# Editing a nanobody against a Pseudomonadota plasmid stabilization protein

Target, plasmid stabilization protein: MRHFFSAEALSDLQRLHDFIAQENPAAASHVARELLDGISGLRRFPRMGKRVVIAPEQQAPDEIRDWLTGNYIVRYLILDDRIIILRIWHGKEDRG

Starting nanobody, numbered sequentially along its chain: EVKLVESGGGLVQPGGSLRLSCAASGSILRFTLMGWYRQTPGKQRDLVADILLNGETYYGDSVKGRFTISRDNTKNTVYLQMNSLKPEDTAVYYCYGLTPSIRGYWGQGTQVTVSS

Folding the sequences together gives this model.
């Protein structure tokens, strides 16, 4: 199973990195590595994240899940034999 | 509200080609991904191909090497070029788009029939 980042998820990753790096560049690098390693783990166990309840009118093409790793939340779509990373937040952020 | 309208379906002989088009009523840049699903009676909808906003493409195993998905952002249209068609490709083909807010849009479907 392969994984891909949406443009939004890449932007989220950059935002999170920049926010941490203002205070601690080494911590920012560590967090990025931890997230990428955890996302690689989703490829082996794609349903380990918690299913996100999607309103029927949203007509999602397949299941969407949130996976929590450390203080971060990774929202992803499982599609056929792929995972598409949709968004990444810090647990204290407002997930809009 | 965006609408997706498929065209280009029809009857074709085995080994033939068809090109499906999916025209959006607005900008397709709003979609994180767009793609094609197909469905035969009594079966679940199968993913055929999709394309991410960044241009990365994906193909189901049964169509890889025979089908090509592409996107024209200026025409707000996604295409599916289908070559070397087989009877098992017979289905209703649906266009699909997903927004970053996790809202899906489905077209009405277009019939593709591959038969002698």
């Amino acid at each position: 199973m392969r994984h891909f980042f949406s443009a939004e998820a890449l932007s989220d990753l950059q935002r999170l990195h920049d926010f941490i790096a203002q205070e601690n560049p080494a911590a920012a690098s560590h967090v990025a590595r931890e997230l990428l390693d955890g996302i690689s783990g989703l490829r082996r166990f794609p349903r380990m994240g918690k299913r996100v309840v999607i309103a029927p009118e949203q007509q999602a093409p397949d299941e969407i899940r949130d996976w929590l790793t450390g203080n971060y939340i990774v929202r992803y779509l499982i599609l056929d034999d792929r995972i598409i990373i949709l968004r990444i937040w810090h647990g204290k952020e407002d997930r809009g | 509200e965006v609408k997706l309208v498929e065209s280009g379906g029809g009857l074709v002989q085995p080994g033939g080609s068809l090109r499906l088009s999916c025209a959006a009523s607005g900008s397709i840049l709003r979609f994180t991904l767009m793609g094609w699903y197909r469905q035969t009676p009594g079966k679940q909808r199968d993913l055929v191909a999709d394309i991410l906003l960044n241009g990365e493409t994906y193909y189901g195993d049964s169509v890889k090497g025979r089908f090509t998905i592409s996107r024209d952002n200026t025409k707000n249209t996604v295409y599916l070029q289908m070559n070397s068609l087989k009877p098992e490709d017979t289905a209703v083909y649906y266009c699909y788009g997903l927004t970053p807010s996790i809202r899906g849009y489905w077209g009405q479907g277009t019939q593709v029939t591959v038969s002698s």

Every structure here is predicted, and every binding outcome is computed from those structures rather than measured.

## Step 1: T32→H

What does histidine do at this CDR1 position? T32→H is predicted to bind worse than the starting design, which remains the parent, the design each edit is made on. Threonine rests against target S6, while the variant cannot be placed reliably. The larger ring may be hard to accommodate there.

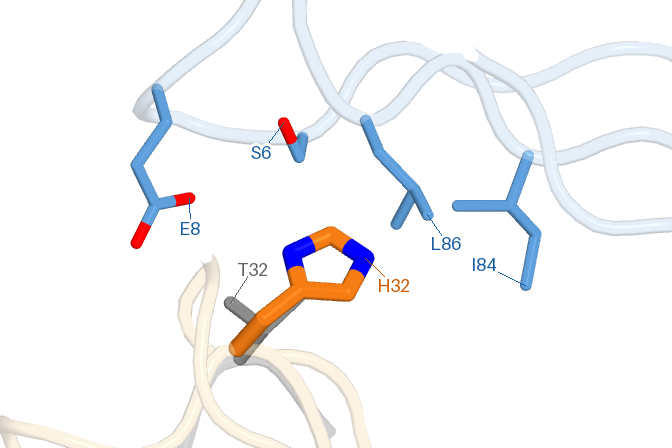
T32→H, with the old side chain in gray, the new one in orange and target S6, E8, I84 and L86 in blue. Dashes in these pictures mark polar contacts in a single prediction; the text follows the consensus of the predictions, so the two can differ.

## Step 2: G104→L

What if this CDR3 glycine becomes leucine? G104→L scores far below the parent and is dropped. Glycine shares a backbone-to-backbone hydrogen bond with target Q58. Leucine yields no dependable model of the complex, so contacts cannot explain the loss.

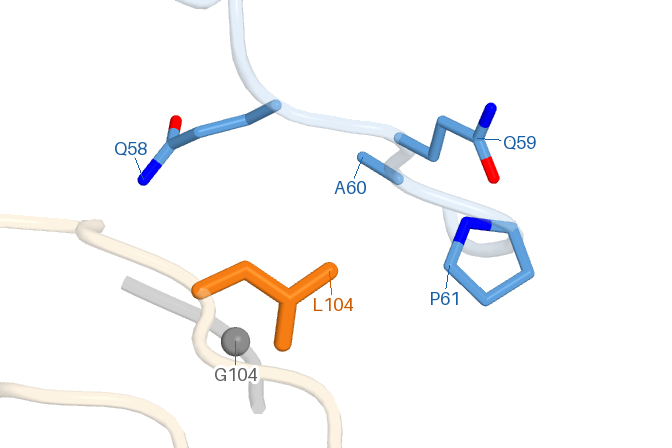
G104→L beside target Q58, Q59, A60 and P61.

## Step 3: L98→V

How does a shorter hydrophobic side chain fare in CDR3? L98→V is predicted to diminish binding, so leucine stays. Leucine lies against target P61. Valine may fall short of that ring, though the variant's placement is too uncertain to tell.

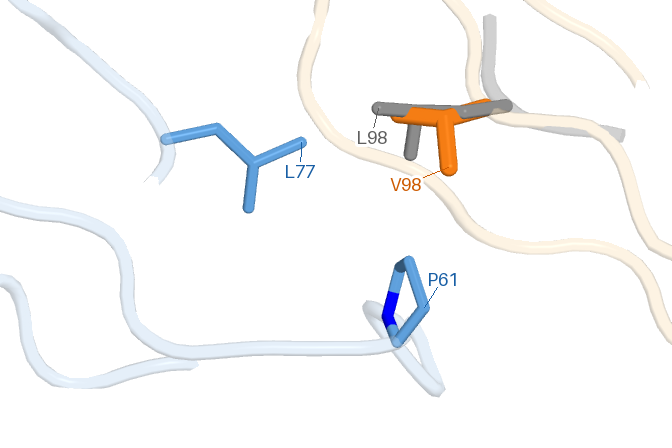
L98→V near target P61 and L77.

## Step 4: Y58→R

Can arginine stand in for this CDR2 tyrosine? Y58→R is predicted to bind far worse and is discarded. Tyrosine hydrogen-bonds to target D80 and lies along D80, D81 and R82, whereas the variant finds no convincing fit. The aspartates might seem to invite a positive charge, but the flat ring and its hydroxyl probably matter more.

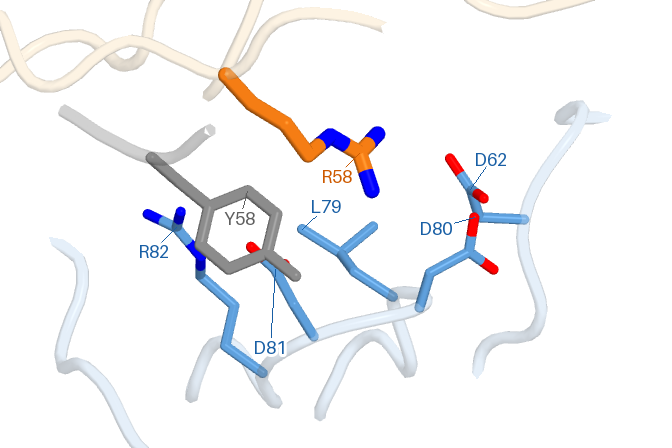
Y58→R with target D62, L79, D80, D81 and R82.

## Step 5: I102→R

How does a charge fare at CDR3 position 102? I102→R scores far below the parent, which is kept. Isoleucine nestles among target I54, I64, R75 and L86, and its backbone hydrogen-bonds to Q58. No trustworthy arrangement emerges with arginine, whose charge plausibly suits neither the hydrophobic residues nor target R75.

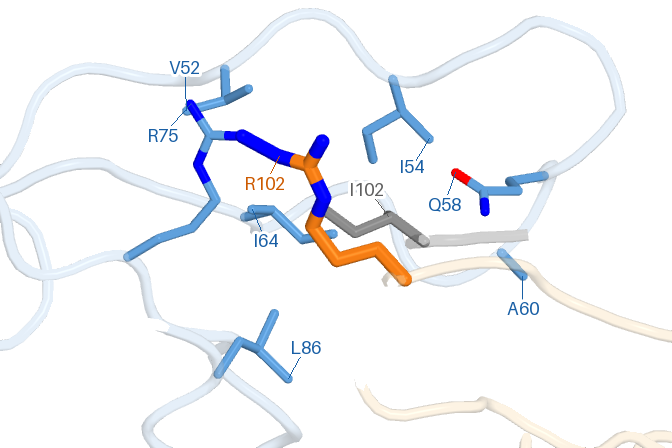
I102→R among target I54, Q58, I64, R75 and L86.

## Step 6: R103→L

What happens when the next CDR3 residue loses its charge? R103→L scores about level with the parent and is not adopted. Arginine only grazes target E57 and Q58. Leucine settles against Q58, and binder Y37 meets target P61, but these added contacts bring no clear predicted benefit.

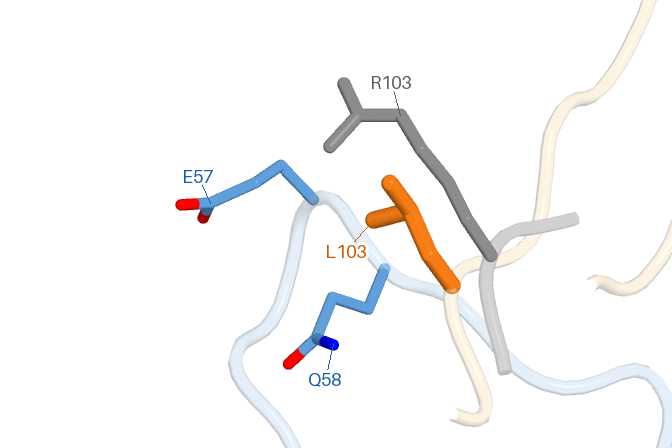
R103→L beside target E57 and Q58.

## Step 7: N54→L

What comes of making this CDR2 residue hydrophobic? N54→L is predicted to bind far better, and the variant becomes the parent. Asparagine has no consistent partner on the target, while leucine packs against target A7. Covering that alanine's methyl group with a nonpolar side chain likely supplies the gain.

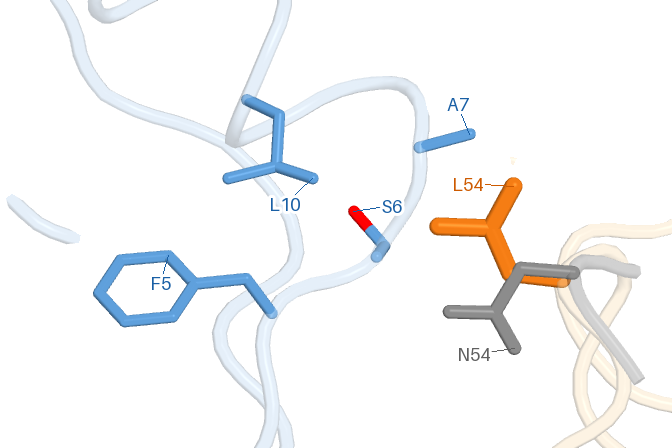
N54→L near target F5, S6, A7 and L10.

## Step 8: L54→Y

How does an aromatic ring compare at the same position? L54→Y scores below the new parent, so leucine is retained. Tyrosine merely brushes target A7, where leucine sits snugly. Its longer, rigid shape seems a poorer match for this small patch.

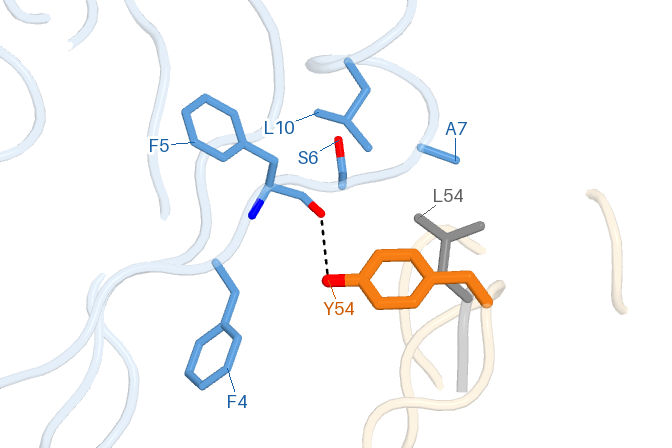
L54→Y with target F4, F5, S6, A7 and L10.

## Step 9: I102→L

Does branching matter at CDR3 position 102? I102→L is predicted to boost binding and joins N54→L in the parent. Leucine keeps the packing against target I54 and I64 and the backbone hydrogen bond to Q58, but loses contact with R75. Meanwhile, binder L53 reaches target A7, suggesting that the new shape lets the nanobody seat itself a little differently.

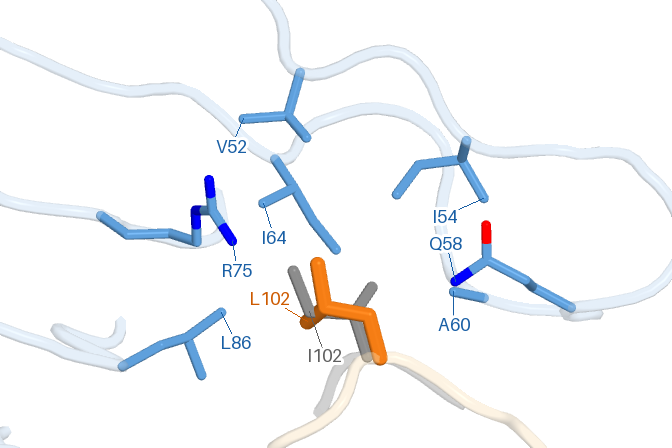
I102→L among target I54, Q58, I64, R75 and L86.

## Step 10: Y58→I

Can a purely hydrophobic residue serve at CDR2 position 58? Y58→I scores far below the parent and is set aside. Isoleucine touches target F4, R82 and I84 but cannot make tyrosine's hydrogen bonds to D80 and D81. The salt bridge from binder D50 to target R82 also disappears. These polar losses apparently outweigh new contacts, including a backbone hydrogen bond from binder Y59 to target R82.

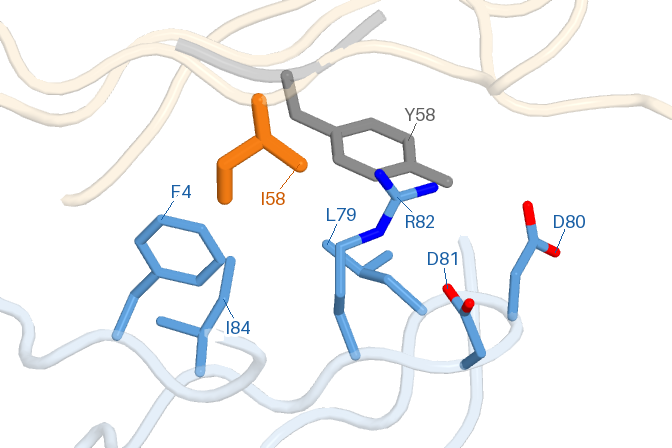
Y58→I with target F4, D80, D81, R82 and I84.

## Step 11: L53→I

What does swapping isomers do in CDR2? With L53→I, the nanobody is predicted to bind worse, and the parent stands. Both side chains contact target A7, so the contacts leave the difference unexplained.

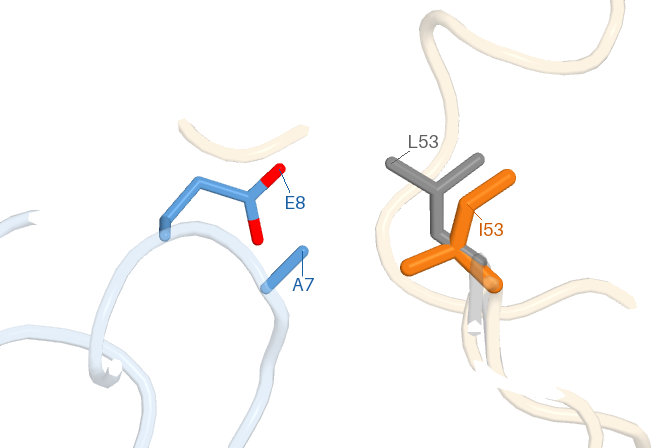
L53→I beside target A7 and E8.

## Step 12: L52→E

How is an acidic residue received in CDR2? L52→E is predicted to diminish binding sharply and is not kept. Leucine leans on target I84, while the variant has no reliably modelled position. Burying a carboxylate against that nonpolar surface would probably be costly.

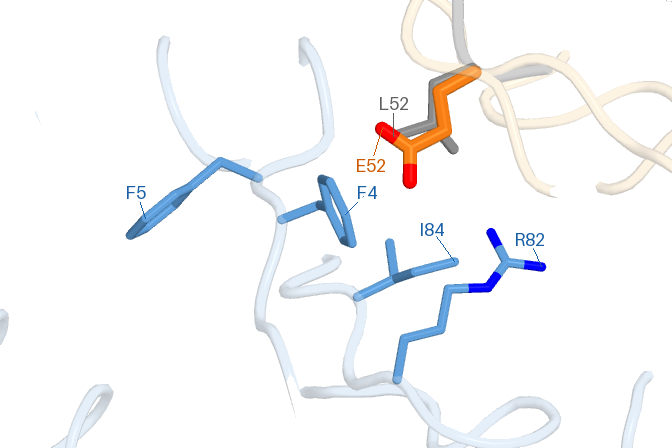
L52→E, laid onto the parent's pose, with target F4, F5, R82 and I84.

## Step 13: R103→K

What if CDR3 position 103 keeps its charge but changes shape? R103→K leaves predicted binding essentially unchanged, and arginine stays. Lysine skims target Q58, much as arginine skims E57 and Q58. With leucine also neutral, this side chain appears to contribute little.

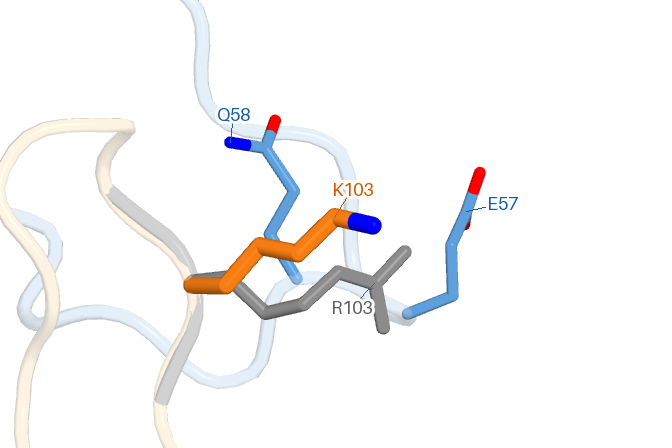
R103→K beside target E57 and Q58.

## Step 14: Y96→L

Can leucine replace the tyrosine at the base of CDR3? Y96→L is predicted to bind far worse, so tyrosine remains. A hydrogen bond to the backbone of target Q59 gives way to packing against P61. Binder S101 and W106 gain hydrogen bonds to the same target loop, but these seemingly cannot make up for the tyrosine.

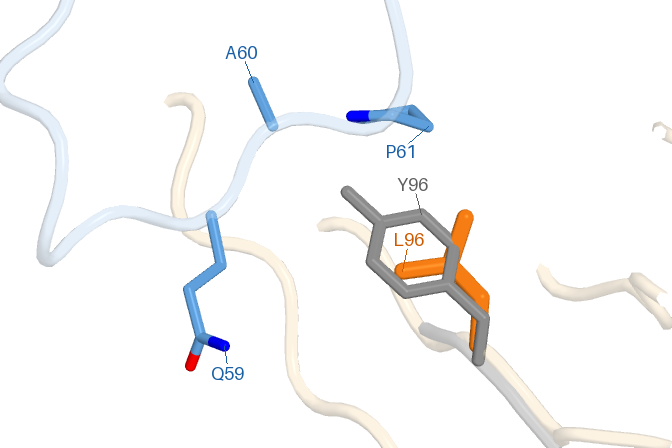
Y96→L near target Q59, A60 and P61.

## Step 15: G104→T

How does a small polar side chain fare at CDR3 position 104? G104→T scores far below the parent and is dropped. Threonine keeps the backbone bond to target Q58, hydrogen-bonds to the Q59 backbone, and touches Q59 and P61. Other contacts form too, but binder L52, Y96 and L98 lose their respective contacts with target I84, Q59 and A60. That rearrangement may cost more than it returns.

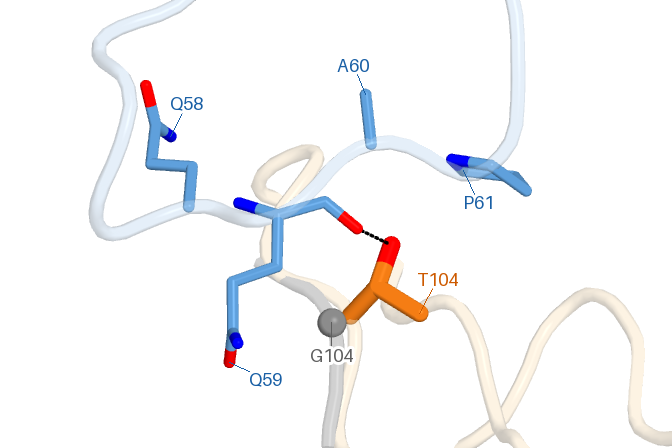
G104→T beside target Q58, Q59, A60 and P61.

## Step 16: G104→W

What about a large aromatic side chain there? G104→W scores above the parent and is carried forward. Tryptophan preserves a backbone hydrogen bond to target Q58 and spreads across Q58, A60, P61 and L77. Binder L33, Y37 and Y58 gain packing, while Y96 loses its bond to target Q59 and binder L98 leaves target A60 and P61. Since leucine and threonine both score far below glycine, the benefit probably depends on the broad ring and its reach to target L77.

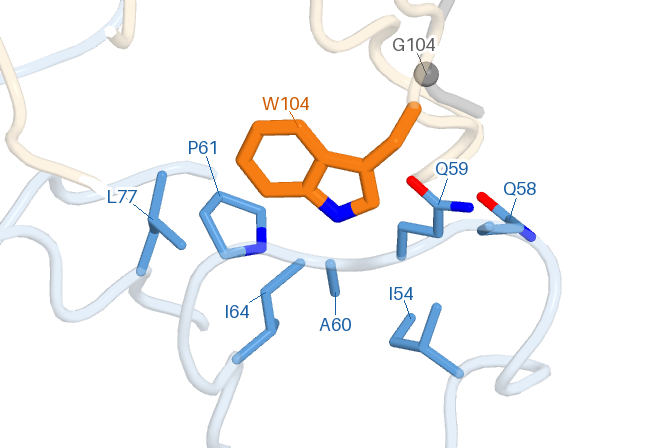
G104→W among target Q58, A60, P61, I64 and L77.

## The resulting design

The best design overall is N54→L + I102→L + G104→W. It has a confidently modelled interface and is predicted to bind far better than the starting nanobody.

Final sequence: EVKLVESGGGLVQPGGSLRLSCAASGSILRFTLMGWYRQTPGKQRDLVADILLLGETYYGDSVKGRFTISRDNTKNTVYLQMNSLKPEDTAVYYCYGLTPSLRWYWGQGTQVTVSS

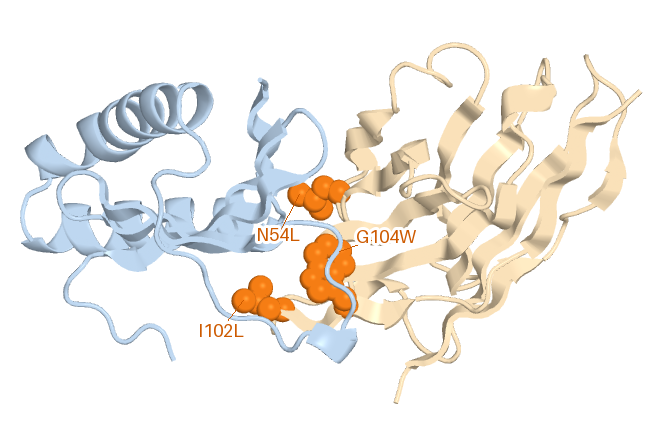
The whole final complex, with the target in pale blue, the binder in pale orange and the side chains of N54→L + I102→L + G104→W as orange spheres.

## What this target wants from a binder

In CDR2, the predictions favor leucines: binder L52 against target F4 and I84, and binder L53 and L54 over target A7. Beside them, they favor keeping binder Y58, which hydrogen-bonds to target D80 and D81, next to the salt bridge between binder D50 and target R82.

In CDR3, they favor leucine at 102 against target I54 and I64, and tryptophan at 104 across target Q58, A60, P61 and L77. Binder Y96 and L98 are preferred to the smaller replacements tried, although their contacts shift in the final design. Position 103 accepts arginine, lysine or leucine.

The predictions argue against the charged residues tried at binder positions 52, 58 and 102, aliphatic replacements for Y58 or Y96, histidine at 32, isoleucine at 53, tyrosine at 54, and leucine or threonine at 104. Shape appears to count as much as hydrophobicity, and extra contacts alone do not ensure better predicted binding.